# A helical minibinder against the fibrinogen domain of FIBCD1

The binder covered a surface of loops and short helices, where aromatic side chains lay among charged and polar groups. This surface belonged to the fibrinogen C-terminal domain of fibrinogen C domain-containing protein 1 (FIBCD1) from Macaca fascicularis.

Target sequence: CATGSRPRDCLDVLLSGQQDDGIYSVFPTHYPAGFQVYCDMRTDGGGWTVFQRREDGSVNFFRGWDAYRDGFGRLTGEHWLGLKRIHALTTQTAYELHVDLEDFDNGTAYARYGSFGVGLFSVDPEEDGYPLTVADYSGTAGDSLLKHSGMRFTTKDRDSDHSENNCAAFYRGAWWYRNCHTSNLNGQYLRGAHTSYADGVEWSSWTGWQYSLKFSEMKIRPVR

Starting binder, 67 residues: QQLSVQDYYNMASPELQAEFQRRFAEFLKKLEEAEKAGLSEEEFTKRFDELEDEFEKYIQKFVKKVQ

Co-folded model of the target and the binder:
Amino acid sequence: CATGSRPRDCLDVLLSGQQDDGIYSVFPTHYPAGFQVYCDMRTDGGGWTVFQRREDGSVNFFRGWDAYRDGFGRLTGEHWLGLKRIHALTTQTAYELHVDLEDFDNGTAYARYGSFGVGLFSVDPEEDGYPLTVADYSGTAGDSLLKHSGMRFTTKDRDSDHSENNCAAFYRGAWWYRNCHTSNLNGQYLRGAHTSYADGVEWSSWTGWQYSLKFSEMKIRPVR
Amino acid sequence: QQLSVQDYYNMASPELQAEFQRRFAEFLKKLEEAEKAGLSEEEFTKRFDELEDEFEKYIQKFVKKVQ
Repeated sequence: CATGSRPRDCLDVLLSGQQDDGIYSVFPTHYPAGFQVYCDMRTDGGGWTVFQRREDGSVNFFRGWDAYRDGFGRLTGEHWLGLKRIHALTTQTAYELHVDLEDFDNGTAYARYGSFGVGLFSVDPEEDGYPLTVADYSGTAGDSLLKHSGMRFTTKDRDSDHSENNCAAFYRGAWWYRNCHTSNLNGQYLRGAHTSYADGVEWSSWTGWQYSLKFSEMKIRPVR
Repeated sequence: QQLSVQDYYNMASPELQAEFQRRFAEFLKKLEEAEKAGLSEEEFTKRFDELEDEFEKYIQKFVKKVQ
């Protein structure tokens, strides 16, 4: 009823009658200026707001805190939406997460989490490190994210992990690192098999720690 | 100075590099054995997490030895 010209996310965009994948403006409840997102209107009934995509290695993902807070890349290609925007989206209502993965042999897999958010319980989410909430795994890729639930986001210049050493520096990425990771989707785009350990675009339960994926896309939608 | 695990490996003595390779091969072998053991999804997830934790603890020690 309140989705008129100010959809709160890609599900509102879909329900307003827009059925094409593409860039749309959304206006989360506590982010009145709004921002643009890429909407996936095809996967499992559509209405997904994309916050991360890897596909060709064109964008540098080994970035610092300010970049991960504010977002970077291009919505039609590789990008990270920004922790502040993901927070604004996921604090509106209960959200689920869908992760699509592809390898270099045309294999695909997915992971789905029935509960997802960042900074859900924070008074100041940036001060708290945008803690991950994730639960209720299903899918074909195996779970490589539940171990990270409750962890703060770590970048090379802001260490919030449970390790003595900066996990983002160790594995050349940015993530909700613990000590350190079972997934590293913001890692280096190493184009398949590689000899270094765990520093690629990795989802370890599917392709291990020495295979950098061709494609990853993380996207969220309100739970029904 | 923010060095990666690969950077530390490249700086390590041949003896430490060999130890890293052996421990990594052992880790992967144990994962393969767990995959073949007929475990429930829950049992496998627990075993997977245990093995990853053990190897990461080794990596922390390895980095200290190189430093």

The binder's N-terminal loop and helix 1 lay around target F170, Y171 and R172, and helix 2 faced target Y197 and W209. Helix 3 crossed both regions and formed salt bridges with target K147, E164 and R178.

All structures were predicted, and changes in binding were estimated from them by computer rather than measured. Each variant was made from, and compared with, the best design so far, called the baseline.

## Helix 1, helix 3 and the N-terminal loop

V5F+Q6D+E41I scored about level with the starting baseline and was not kept. In helix 1, F5 retained valine's contacts with target F170 and Y171 and also reached Y197, while D6 stayed against target S196. In helix 3, I41 gained a contact with target Y137. However, binder D7 lost its salt bridge to target R172, and binder E56 its hydrogen bond to target Y171, so gains and losses may have cancelled.

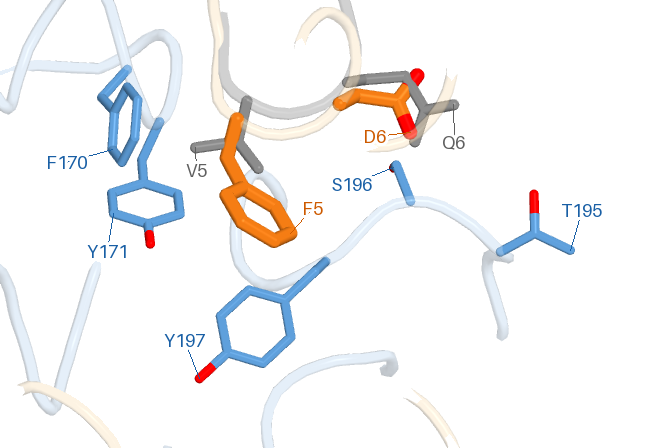
V5F+Q6D near target F170, Y171, S196 and Y197, with old side chains in gray, new ones in orange and target residues in blue. In every panel, a dashed line is a polar contact in that particular model; some don't hold up in repeat predictions, and the text doesn't count them.

F48Y was predicted to be advantageous and became the baseline. This helix 3 ring still lay against target T182, S204, S205 and W209, but tyrosine added hydrogen bonds to the S204 side chain and the backbone of S204 and S205. Its hydroxyl probably suited the polar groups around the ring, outweighing a lost salt bridge between binder D53 and target R178.

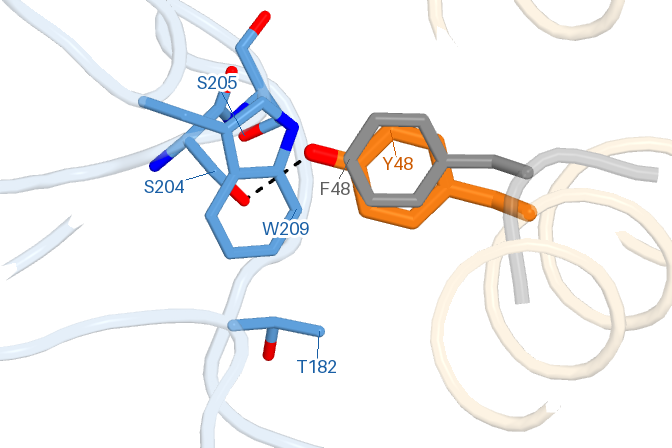
F48Y among target T182, S204, S205 and W209.

L3P, in the N-terminal loop, scored above the baseline and was carried forward. Leucine had only grazed target A169 and F170, and proline did likewise while also brushing R172. Neighbouring binder Q2 gained a backbone hydrogen bond to target R172. Because proline restricts backbone motion, it may have held the loop in a shape suited to that bond.

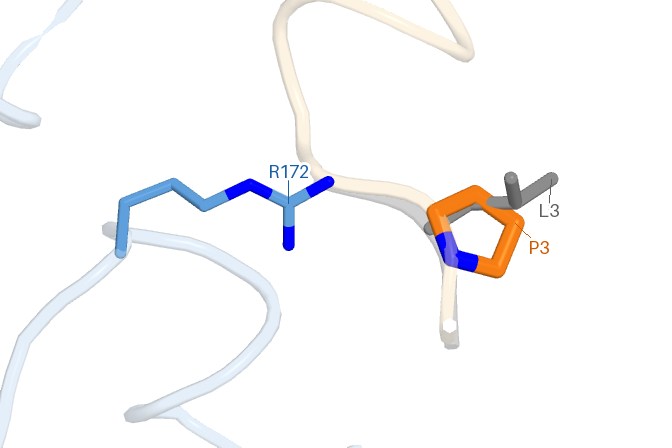
L3P beside target R172.

Y48L scored far below the baseline, so tyrosine stayed. Tyrosine had touched target T182 and W209 and hydrogen-bonded to S204 and S205, whereas leucine made no consistent contact. Binder D49 also lost its hold on target K147, suggesting that the smaller side chain left this stretch of helix 3 poorly seated in this background.

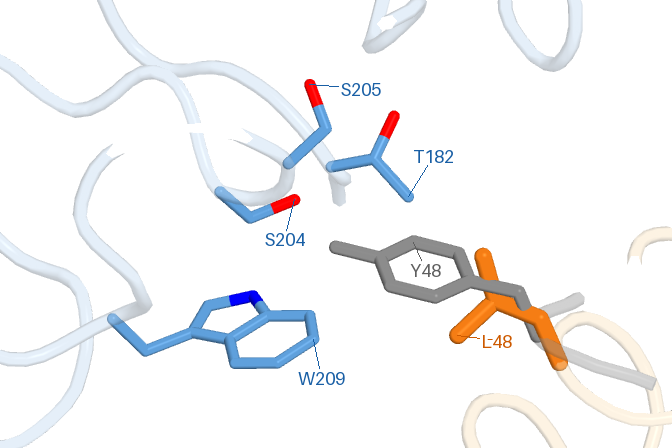
Y48L with target T182, S204, S205 and W209.

D53E was predicted to be tolerated, with no clear gain, and was not adopted. Aspartate in helix 3 had formed a salt bridge with target K147; the longer glutamate still touched that lysine but paired with target R178. Exchanging one positive partner for another seemed an even trade, although binder Q2, L31 and D49 also lost interactions.

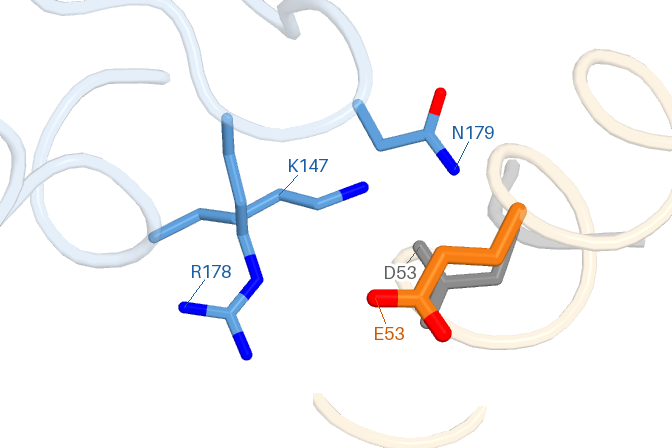
D53E near target K147, R178 and N179.

Y8I, in helix 1, was predicted to be damaging and was dropped. Both side chains touched target F170, but branched isoleucine may have covered that ring less well than flat tyrosine. Binder Q2 also lost its hydrogen bond to the target K156 backbone, and new contacts from binder Y48 and Q60 evidently did not compensate.

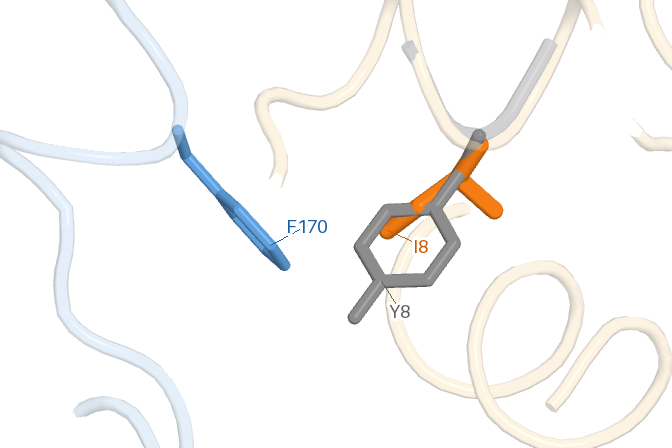
Y8I beside target F170.

S4V+V5M+F27Y scored far below the baseline and was discarded. Before the edits, binder S4 had rested on target F170 and R172, binder V5 on target F170 and Y171, and binder F27 on target W209. The variant could not be placed reliably on the target, so its contacts offered no explanation, and no single edit could be blamed.

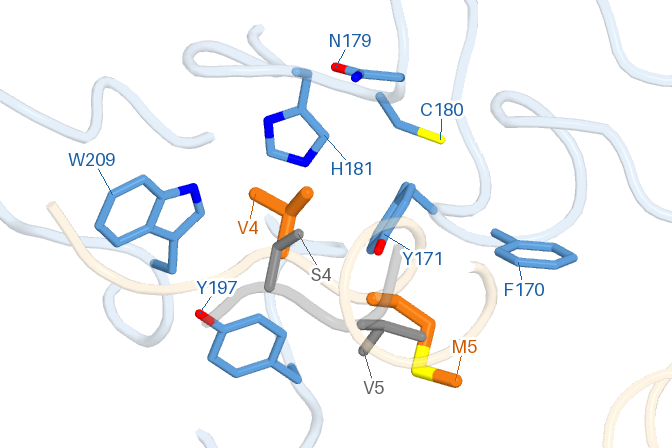
S4V+V5M, with the old binder laid onto the new pose, near target F170, Y171, Y197 and W209.

## Helices 2 and 3 around target W209 and Y197

L31V+Y48L+D49I scored above the baseline and replaced it. The shorter V31 in helix 2 only skimmed target W209. L48 gave up tyrosine's hydrogen bonds but this time settled against target S205 and W209, while I49 stayed on target K147 without the earlier backbone hydrogen bond. Binder F27, F44 and T45 gained contacts with target Y197, S205 and D143, respectively.

Y48L alone had been predicted to be strongly damaging, so its effect depended on one or both accompanying edits. They may have let the helices shift enough to bring leucine onto the target.

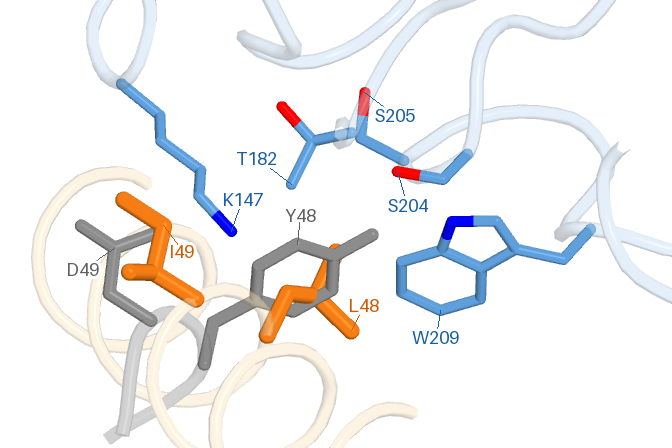
Y48L+D49I among target K147, T182, S204, S205 and W209.

F24L, in helix 2, was predicted to be advantageous and was kept. Phenylalanine had touched target Y197 and Q210, and leucine retained only Y197. The contacts did not explain the gain, though a smaller side chain may have fitted more easily beside that tyrosine.

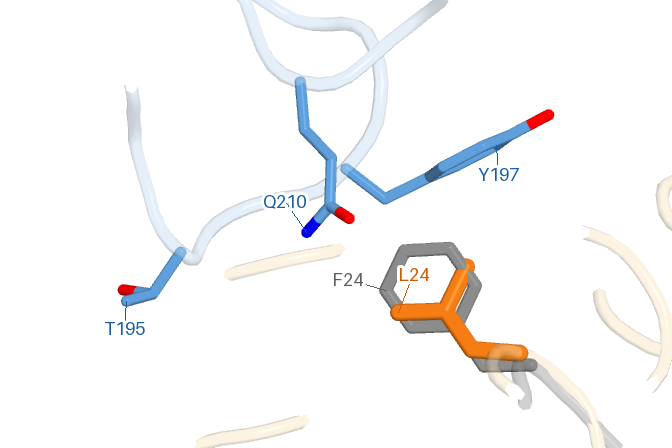
F24L near target T195, Y197 and Q210.

## Helix 3 beside target Y171 and N179

E56Q scored about the same as the baseline, which stayed in place. Like glutamate, glutamine hydrogen-bonded to target Y171 and lay against Y171, N179 and C180, suggesting that shape and polarity mattered more here than charge. Farther along the helix, binder K64 lost its salt bridge to target E164.

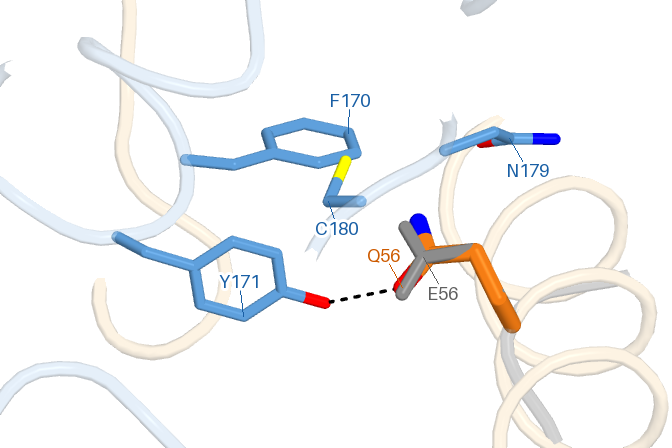
E56Q with target F170, Y171, N179 and C180.

E56W was predicted to be severely damaging and was rejected. Tryptophan touched the same target residues and added F170, but lost the hydrogen bond to Y171. Binder Y8 came away from target F170, and binder Q2 exchanged its bond to target R172 for one to S163. The bulky ring probably disturbed the surrounding interface while leaving a polar site less well satisfied.

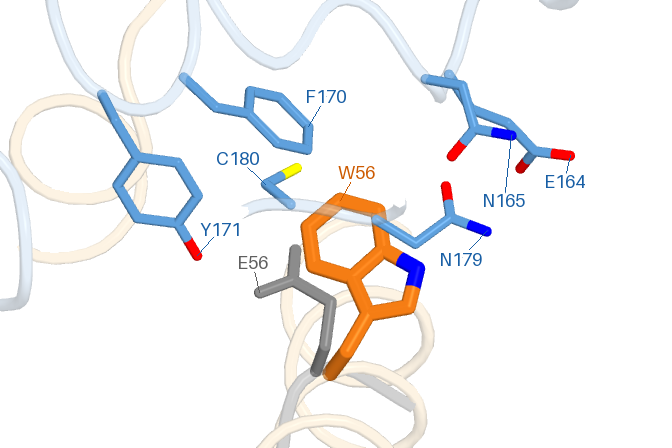
E56W among target E164, N165, F170, Y171, N179 and C180.

Q60T was predicted to be tolerated but brought no benefit, so glutamine remained. The shorter threonine lost the hydrogen bond to target S163 and made only glancing contact with E164 and N165. That bond appeared dispensable, although a new contact between binder Q1 and target F62 may have offset its loss.

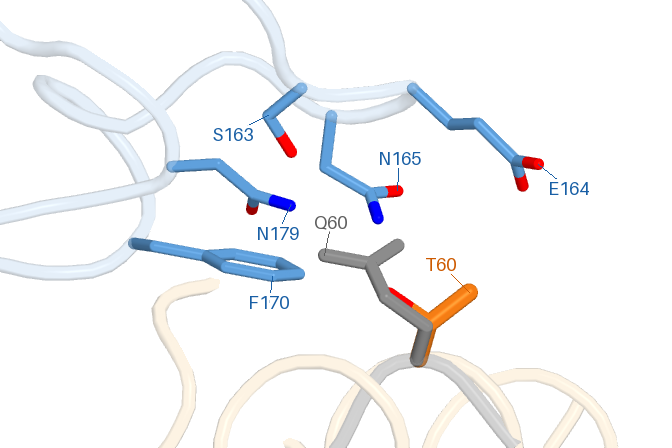
Q60T near target S163, E164 and N165.

## The target-facing side of helix 2

E35K scored slightly above the baseline and was carried forward. Glutamate had made no lasting contact, whereas lysine just reached target W206. In helix 3, binder T45 and I49 both gained contact with target L146. Lysine can interact favorably with aromatic rings, but with so light a touch, the small gain may have been indirect.

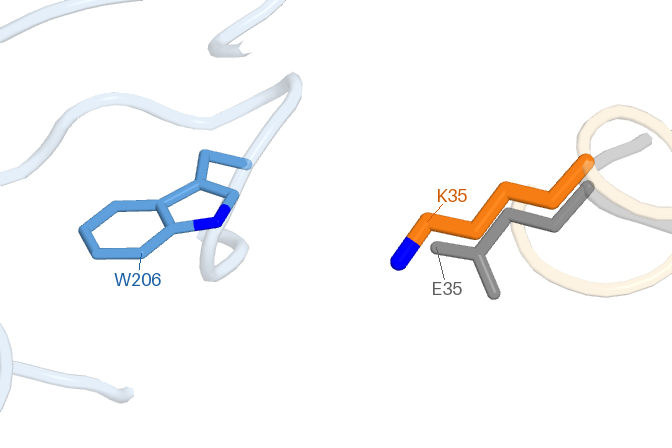
E35K beside target W206.

L24Q+F27Y+V31I scored below the baseline and was not kept. Q24 traded leucine's contact with target Y197 for a hydrogen bond to Q210. Y27 stayed on target Y197 and W209 and added a hydrogen bond to Y197, while I31 touched target W209 as valine had. Binder E41 and T45 lost contact with target Y137 and D143, respectively. The new hydrogen bonds may not have repaid the lost packing, but the edits' effects could not be separated.

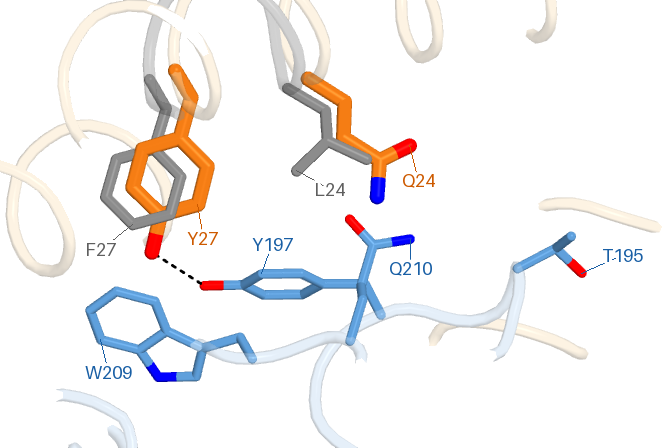
L24Q+F27Y near target T195, Y197, Q210 and W209.

## The whole interface

The best design carried L3P+F24L+L31V+E35K+F48L+D49I relative to the start. It scored far above the starting binder, and its interface was predicted with confidence.

Final binder: QQPSVQDYYNMASPELQAEFQRRLAEFLKKVEEAKKAGLSEEEFTKRLIELEDEFEKYIQKFVKKVQ

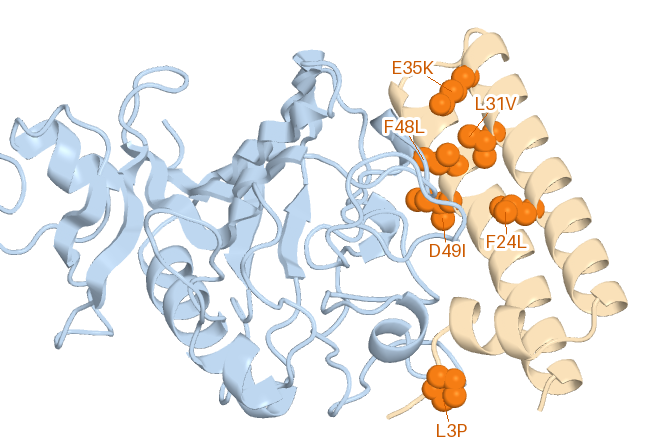
The final complex, with the target in pale blue, the binder in pale orange and side chains that differ from the start as orange spheres.

The predictions favored a nonpolar face over target Y197 and W209, formed by binder L24, F27, V31, L48, F55 and I59, with leucine preferred to phenylalanine at 24. Binder position 48 depended on its neighbours: tyrosine did best alongside L31 and D49, while leucine served well with V31 and I49. Around target F170 and R172, the favored binder had proline at 3 and an aromatic ring at 8, and retained the V5 backbone hydrogen bond and D7 salt bridge.

On the polar side, binder E52 and D53 paired with target K147, and either acid was accepted at 53. Binder position 56 suited a slender hydrogen-bonding side chain, glutamate or glutamine. Position 60 tolerated threonine, and lysine was slightly preferred at 35.

The predictions argued against tryptophan at binder position 56, isoleucine at 8, leucine at 48 without its accompanying edits, and the combinations S4V+V5M+F27Y and L24Q+F27Y+V31I. Added bulk or extra hydrogen bonds did not by themselves ensure better predicted binding.